# Reading the interface between a minibinder and a DNA-binding protein

A tyrosine on one of the target's strands sits cradled by isoleucine, serine and tyrosine side chains from a long binder loop. Elsewhere, the two proteins pair strand to strand. The target is a putative single-stranded DNA-binding protein from Bacillota, possibly one domain of it, and the binder is a 75-residue minibinder.

Target: MDLSGGSYVEVRGQVRSFNNHSSVGQRLLIFVFADSVQTSQEEPCNQVLLTGTICKAPIYRRTPLGREICDVMLAVPRSYRRSDYLPCILWGRTAQAISQCATGDTISLTGRLQSRLYRKATGDGVEVRTAYEISALTAQCHQDTAT

Starting design: QDFFDKNSGLNFRARIPSEELILTSPNVIRVKFRDKNGKIRTIRVFLAESEEIYESSFYDDFSEGYESGDEDEFQ

Folding the sequences together gives this model.
């Protein structure tokens, strides 16, 4: 594959997670496993489409700038009963709606893959680290009706 | 939209300026792929814009018990 020149590179694949049990670095590691990486002349894009299961109670909160968000960790099936655990951020009215869903409920969402800096308290101070997360554009929740 | 049909298993598509693949930035993500010889290779792709800085509920409290991925796929 040729990655040189003034063109775009198109990546197609799956967003995946890895649970890092090492004492070094972040425990949740996010990466992309691509089935293709090719040059392209098409417009830039960043698109994620997920259907998965809420695996932790959603957390509704406001950012420092006052934006409404809801933190949702989705378990997205991969194969052999394995899942990827993908952190998702929902916004505004969608955040309000999804905040009422529970562990076990299914969400279908669209969005983009982004990075964000966050602060982590340490014994002696504060470290700045990078989080990778899906920033949702649309989302629908289907509550688990199993009794 | 047609890229994400239910039978593909694919959930991600991005097009990034090729000159950004050589830049060093804290906002890059690892992209792994299998080359023509079957070997797993890794590139770093700048995908995202930072927004606000605030605490993460995912990365400080993520506990074990969620099985995912092989270590070989990540490194």
């Amino acid at each position: 594959m040729d990655l040189s020149g003034g063109s775009y590179v198109e990546v197609r694949g799956q967003v995946r997670s890895f649970n890092n049990h090492s004492s070094v670095g972040q425990r949740l590691l996010i990466f992309v496993f691509a089935d293709s990486v090719q040059t392209s002349q098409e417009e830039p894009c960043n698109q994620v489409l997920l259907t998965g299961t809420i695996c932790k109670a959603p957390i509704y909160r406001r950012t420092p700038l006052g934006r409404e968000i809801c933190d949702v960790m989705l378990a997205v099936p991969r194969s052999y009963r394995r899942s990827d655990y993908l952190p998702c951020i929902l916004w505004g009215r969608t955040a309000q709606a999804i905040s009422q869903c529970a562990t076990g409920d299914t969400i279908s969402l669209t969005g983009r893959l982004q990075s964000r800096l966050y602060r982590k308290a340490t014994g002696d101070g504060v470290e700045v680290r990078t989080a990778y997360e899906i920033s949702a554009l649309t989302a629908q929740c289907h509550q688990d009706t199993a009794t | 939209q047609d890229f994400f049909d239910k039978n593909s298993g694919l959930n991600f598509r991005a097009r990034i300026p090729s000159e950004e693949l050589i830049l060093t930035s804290p906002n890059v993500i690892r992209v792994k792929f299998r080359d023509k010889n079957g070997k797993i290779r890794t590139i770093r792709v700048f995908l995202a814009e930072s927004e606000e800085i605030y605490e993460s509920s995912f990365y400080d409290d993520f506990s074990e018990g969620y099985e995912s991925g092989d270590e070989d796929e990540f490194q």

Every structure and binding effect here is computed, and none is measured. In each round, a script makes one or two swaps in the incumbent, the best design so far, and the result is compared with it.

## The long loop and the paired strands

Round 1. Does I53V improve the fit to the target?

Prediction: No, binding is about unchanged. The binder's Ile53 lies against target Leu117, Tyr118 and Arg119. Valine, one carbon shorter, gives up only Arg119, so the extra reach seems dispensable. The starting design remains the incumbent.

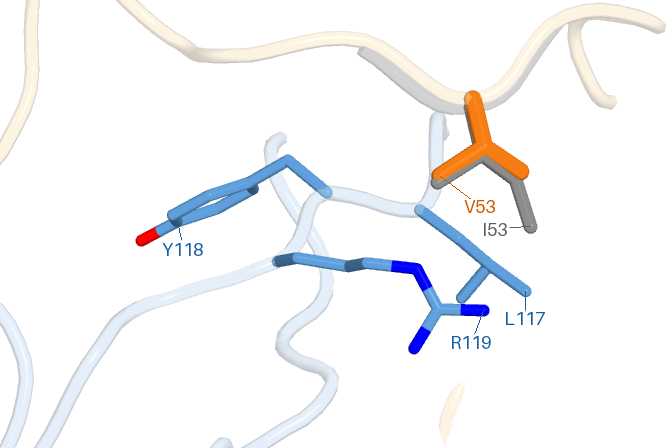
I53V beside target Leu117, Tyr118 and Arg119, with the old side chain gray, the new one orange and target residues blue. Only one of the repeated predictions is pictured each time, with dashes for its possible hydrogen bonds; the text follows the consensus of the predictions, so the two can differ.

Round 2. If only gains in binding count, does V31E qualify?

Prediction: It doesn't; binding goes down. Val31, on the binder's second strand, nestles against target Val11 and Val32. Glutamate finds no stable partner, and neighboring backbone hydrogen bonds to target Val32 and Tyr132 disappear. This greasy patch probably cannot accommodate a charge.

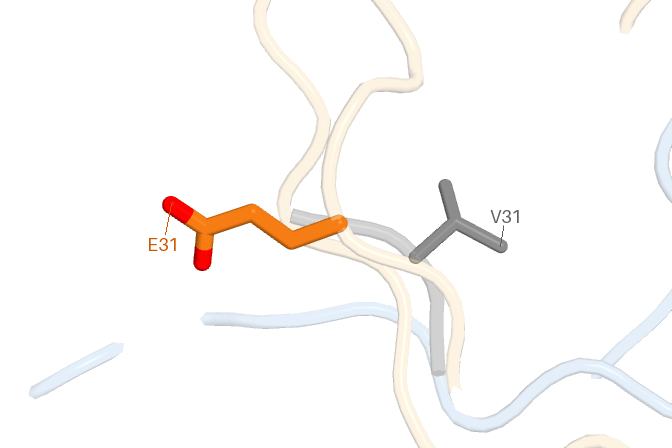
V31E, with the old binder laid onto the new pose.

Round 3. After F4V, does binding go down?

Prediction: No, it stays about level. Phe4, near the binder's N-terminus, covers target Gln47 and Leu49. Valine keeps Leu49 while the binder's Phe3 moves onto both, which may compensate.

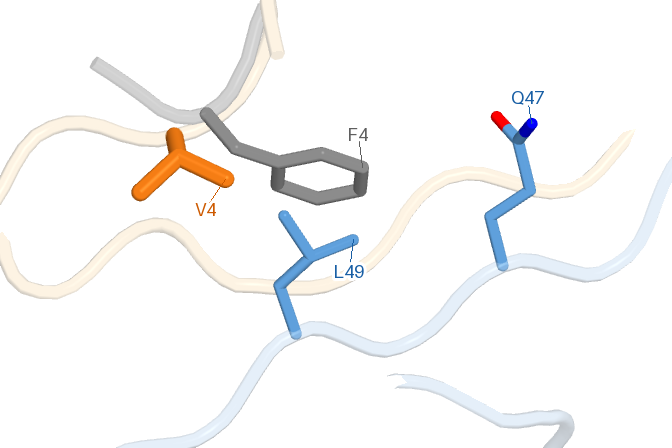
F4V with target Gln47 and Leu49.

Round 4. Would S50E hurt how the binder sticks?

Prediction: No, it should help. Ser50, in the long loop, only grazes target Ser115 and Arg116. Glutamate forms a salt bridge with target Arg67, rests against Arg116 and pairs its backbone with Ser115. The binder's Glu52 also bridges to Arg67. A long acidic side chain appears well suited to this basic patch, and S50E joins the incumbent.

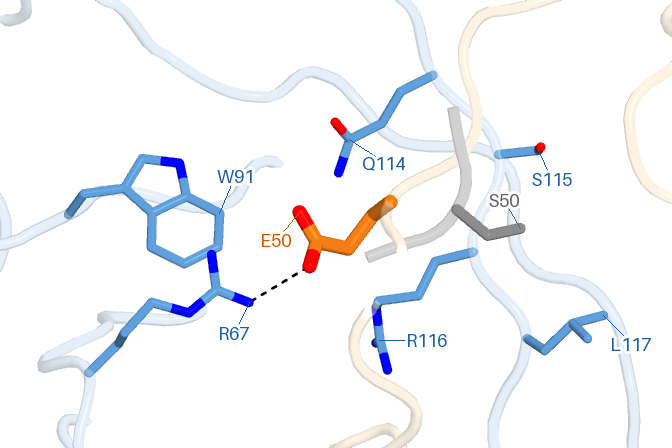
S50E among target Arg67, Ser115 and Arg116.

Round 5. Does E55D bind more tightly or more loosely than the incumbent?

Prediction: Neither; it binds about as well. Binder residue 55 keeps its backbone hydrogen bond to target Arg61, and aspartate adds a salt bridge there. Farther along, the binder's Asp60 loses its bonds to target Tyr118 and Arg129, perhaps cancelling the gain.

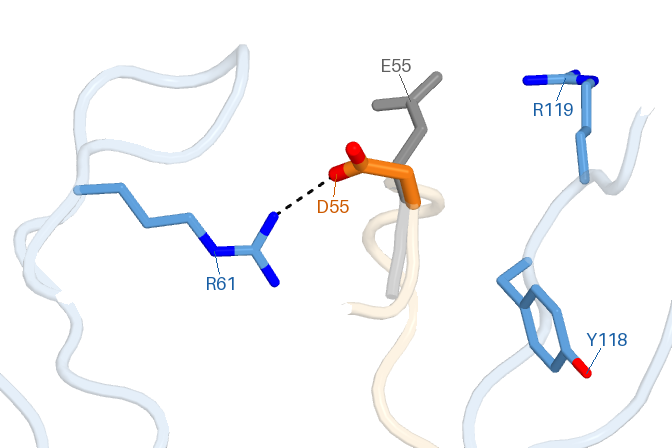
E55D near target Arg61, Tyr118 and Arg119.

Round 6. Does P17S/I29D make the surfaces more complementary?

Prediction: No, binding worsens. Serine touches target Tyr8 just as proline does. The binder's Ile29, however, sits among target Ile30, Phe31 and Tyr132, and aspartate holds none of them. Losing that hydrophobic packing is the likelier cause, though neither swap is tested alone.

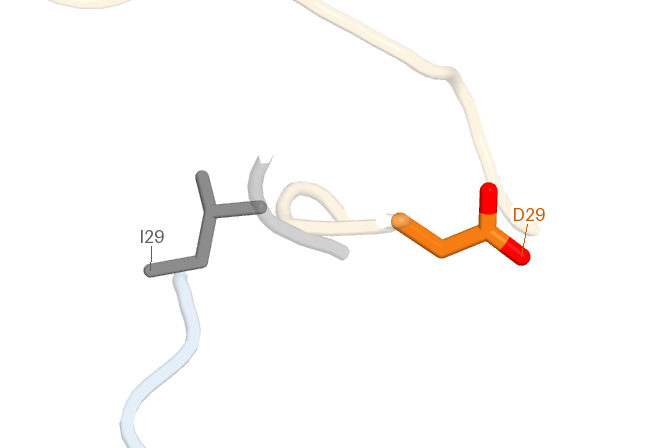
I29D, with the old binder laid onto the new pose.

## The acidic tail, first strand and loop entrance

Round 7. Does E73Q earn a place by improving binding?

Prediction: It doesn't; binding is roughly flat. Glu73, in the binder's tail, forms salt bridges with target Arg16 and Arg78. Glutamine hydrogen-bonds to both and still leans on target Phe31, so a neutral polar group seems sufficient.

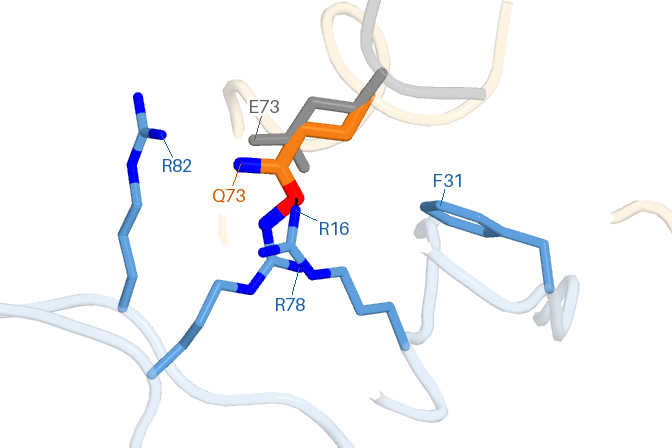
E73Q with target Arg16, Phe31 and Arg78.

Round 8. Does binding drop with A14I/L47F?

Prediction: Yes, it goes down. On the binder's first strand, Ile14 keeps alanine's backbone bond and adds packing on target Val11 and Asn46, but binder Phe12 and Val31 lose hold of Val11. At the loop entrance, Phe47 retains leucine's contacts with target Leu113 and Tyr132 and drops Gln114. Crowding is plausible, from either swap.

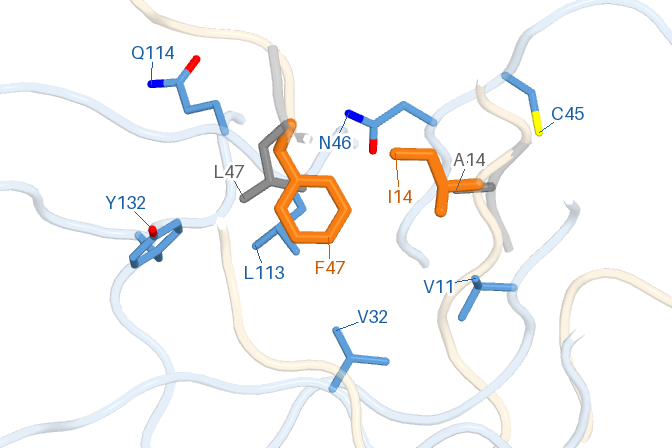
A14I/L47F around target Val11, Asn46, Leu113 and Tyr132.

Round 9. Would N11F/I53V harm binding?

Prediction: No, it should help a great deal. The binder's Asn11 pairs with the backbone of target Gly13 and Leu49. Phe11 instead pairs with Gln47 and lies across Glu10, Arg12 and Cys45, where its ring can cover the greasy stems of long side chains.

In effect, the first strand slides by two residues. Binder Leu10 takes over Phe12's hydrophobic site at target Val15, Val32 and Leu113, while binder Asn7 and Gly9 pair with target Thr51 and Leu49. Val53 keeps isoleucine's contacts and makes little difference alone in round 1, so N11F is the probable driver. Both swaps carry forward.

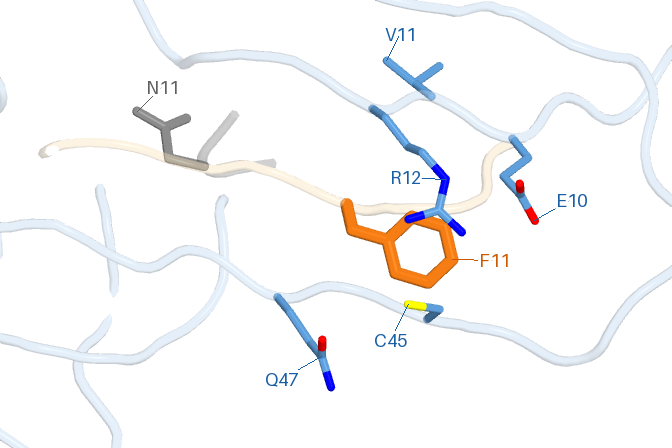
N11F with target Glu10, Arg12, Cys45 and Gln47, the old binder laid onto the new pose.

Round 10. Is binding tighter or looser with A48Y?

Prediction: Much looser. The binder's Ala48 pairs its backbone with target Ser115. Tyrosine preserves this and reaches Arg112 and Gln114, but binder Pro26, Glu55 and Ser57 lose bonds to target Thr130, Arg119 and Arg61, respectively. The bulky ring may disturb how the surrounding loops settle.

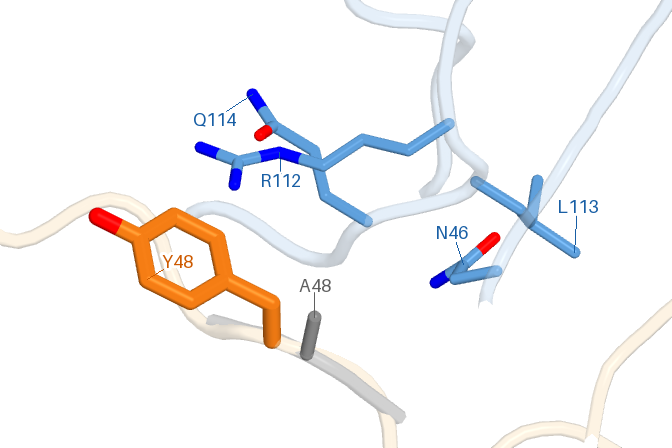
A48Y beside target Arg112 and Gln114.

## Polar positions and the third strand

Round 11. Does E55Q improve the interface?

Prediction: No, binding is essentially unchanged. In this incumbent, the binder's Glu55 has a salt bridge to target Arg119. Glutamine loses it but keeps the backbone bond to Arg61. Together with round 5, this suggests the backbone matters more here than the charge.

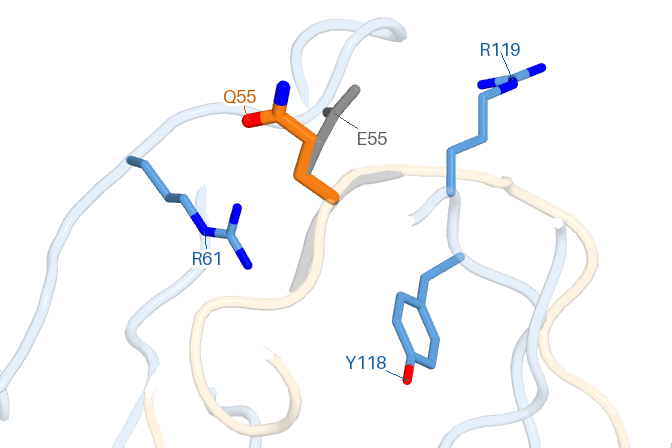
E55Q near target Arg61 and Arg119.

Round 12. Does S68H make the cut?

Prediction: It doesn't; binding is about flat. Ser68, in the binder's tail, hydrogen-bonds to the backbone of target Asn19 and touches Tyr85. Histidine merely brushes them, so the serine's contacts apparently contribute little.

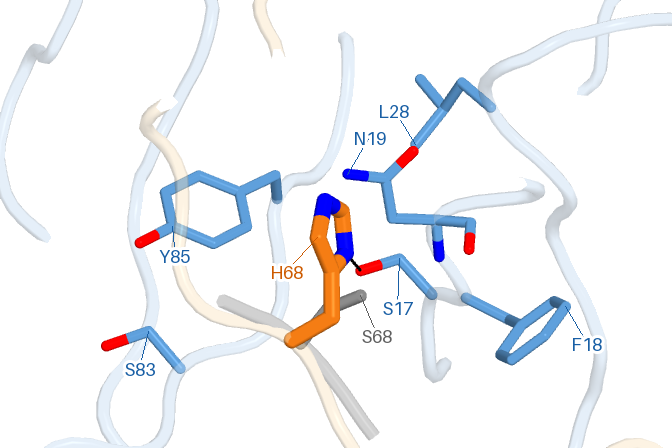
S68H near target Asn19, Ser83 and Tyr85.

Round 13. Does binding fall after R41E?

Prediction: Yes, it falls sharply. Arg41, on the binder's third strand, scarcely meets target Leu3, and glutamate has no lasting contact. Elsewhere, binder Leu10 leaves target Leu113, and binder Ser57 leaves target Arg61 and Asp71. The local contacts don't explain so large an effect, though reversing a charge might unsettle the binder's own fold.

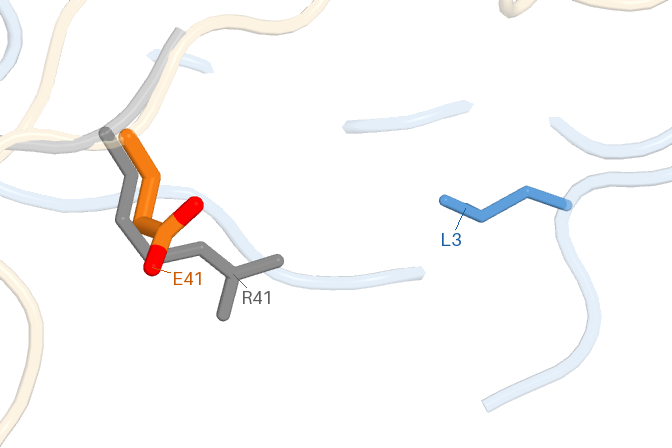
R41E near target Leu3.

## Hydrophobic and aromatic contacts across the site

Round 14. Would F11N/I29L weaken the binder's hold?

Prediction: Yes, it is expected to hurt. Asn11 returns to target Gly13 and Leu49, restoring the old strand register, and binder Asn7 loses target Thr51 and Pro77. Leu29 stays on target Tyr132 but trades Ile30 and Phe31 for Leu113. This fits the reading of round 9, although I29L may contribute.

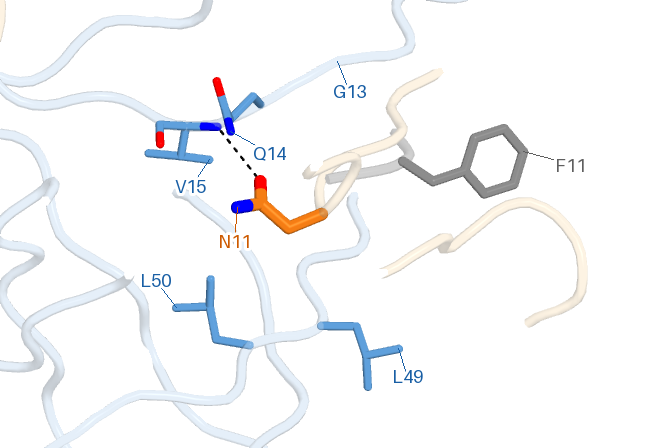
F11N with target Gly13, Gln14, Val15 and Leu49, the old binder laid onto the new pose.

Round 15. How does E52Y/Y59S compare with the incumbent?

Prediction: It binds more loosely. Tyr52 keeps glutamate's contacts with target Thr63 and Leu65, but the Arg67 salt bridge goes, as does the one from binder Glu50. The binder's Tyr59 fills a broad site including target Leu28, Pro87, Tyr118 and Tyr132, which serine leaves vacant. Either the lost charge pairing or the lost ring could be responsible.

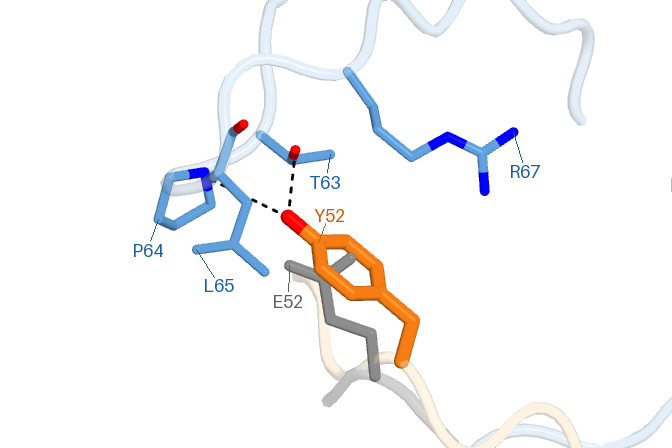
E52Y with target Thr63, Leu65 and Arg67.

Round 16. Does F33W/D70I give a better fit?

Prediction: No, binding is much the same. On the binder's second strand, tryptophan meets target Leu3, Ala34 and Val37, as phenylalanine does. In the tail, Ile70 gives up aspartate's salt bridge to target Arg82. Both changes look tolerable, unless their effects offset each other.

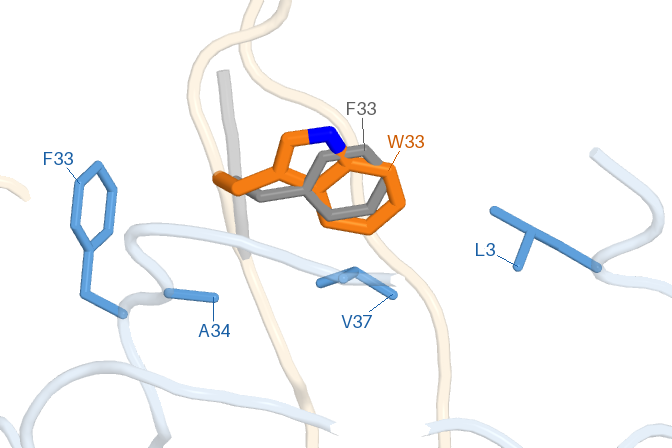
F33W against target Leu3, Ala34 and Val37.

## The tail, loop and strand edges

Round 17. Does E73D qualify as an improvement?

Prediction: It doesn't; binding stays about level. The shorter acid still bridges to target Arg16 and Arg78, and touches target Phe33 as well as Phe31. Binder position 73 seems content with any of the three polar side chains tried.

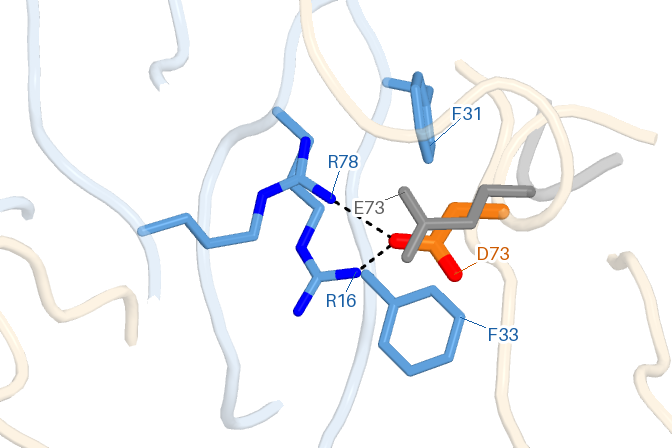
E73D with target Arg16, Phe31, Phe33 and Arg78.

Round 18. Does binding go down with G9L/E52Y?

Prediction: Yes, it does. Binder Leu9 keeps glycine's backbone pairing with target Leu49 and adds no packing. Tyr52 this time abandons target Thr63, Leu65 and Arg67, only skimming Leu117. Both variants carrying E52Y lose the Arg67 salt bridge and fare worse, which casts suspicion on that swap without isolating it.

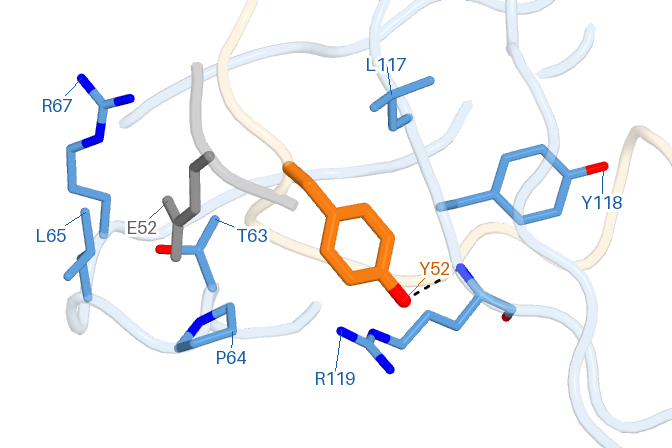
E52Y near target Thr63, Leu65, Arg67 and Leu117.

Round 19. Would V45L/S56V hurt binding?

Prediction: Yes, badly. Val45, on the binder's third strand, hardly reaches target Val9, and leucine makes no sustained contact. In the loop, Val56 rests on target Tyr118 as serine does. These small differences don't explain the drop. The first strand does shift, with binder Gly9 replacing Asn7 opposite target Thr51, so the effect may be indirect.

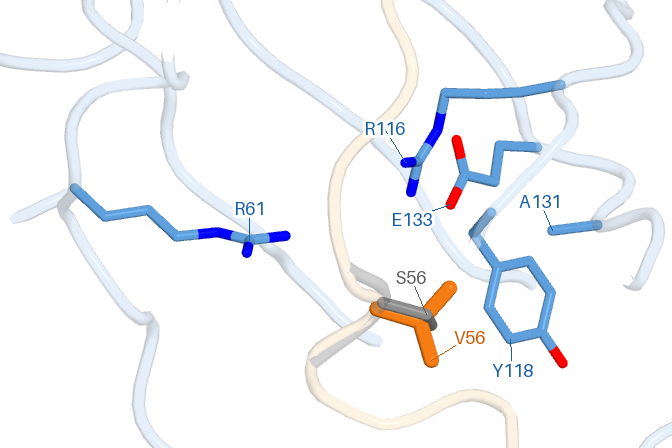
S56V near target Arg61, Arg116 and Tyr118.

## What this target wants

The best design carries N11F/S50E/I53V. It is predicted to bind far better than the starting design, with a confidently modelled interface.

Final design: QDFFDKNSGLFFRARIPSEELILTSPNVIRVKFRDKNGKIRTIRVFLAEEEEVYESSFYDDFSEGYESGDEDEFQ

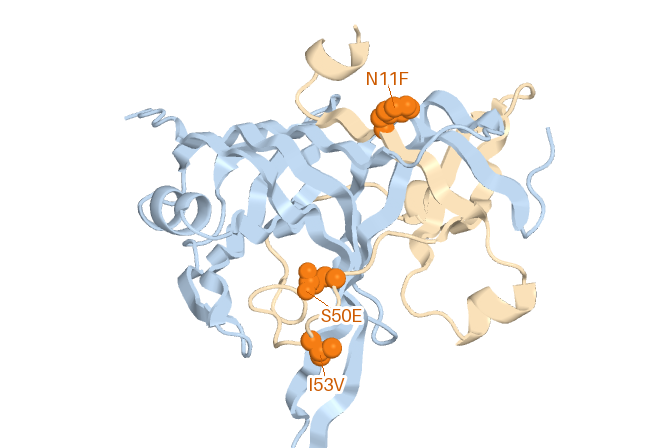
The whole final complex, with the target pale blue, the binder pale orange and side chains that differ from the start as orange spheres.

The predictions favor paired strands supported by hydrophobic side chains. Binder Phe11 lies across target Glu10, Arg12 and Cys45, in a register that seats binder Leu10 against target Val15, Val32 and Leu113. On the second strand, the binder's Val31 and probably Ile29 need to stay nonpolar.

In the long loop, they favor glutamate at binder position 50, and probably 52, facing target Arg67. A small residue suits position 48, and the ring of binder Tyr59 looks worth keeping against target Tyr118 and Tyr132. Binder positions 4, 53, 55, 68 and 73 accept the substitutions tried with little predicted change.

The changes to avoid are acids in the second strand's hydrophobic contacts, a bulky ring at 48, charge reversal at 41, and the pairs A14I/L47F and V45L/S56V. Even a residue that hardly meets the target can carry a large predicted cost when changed.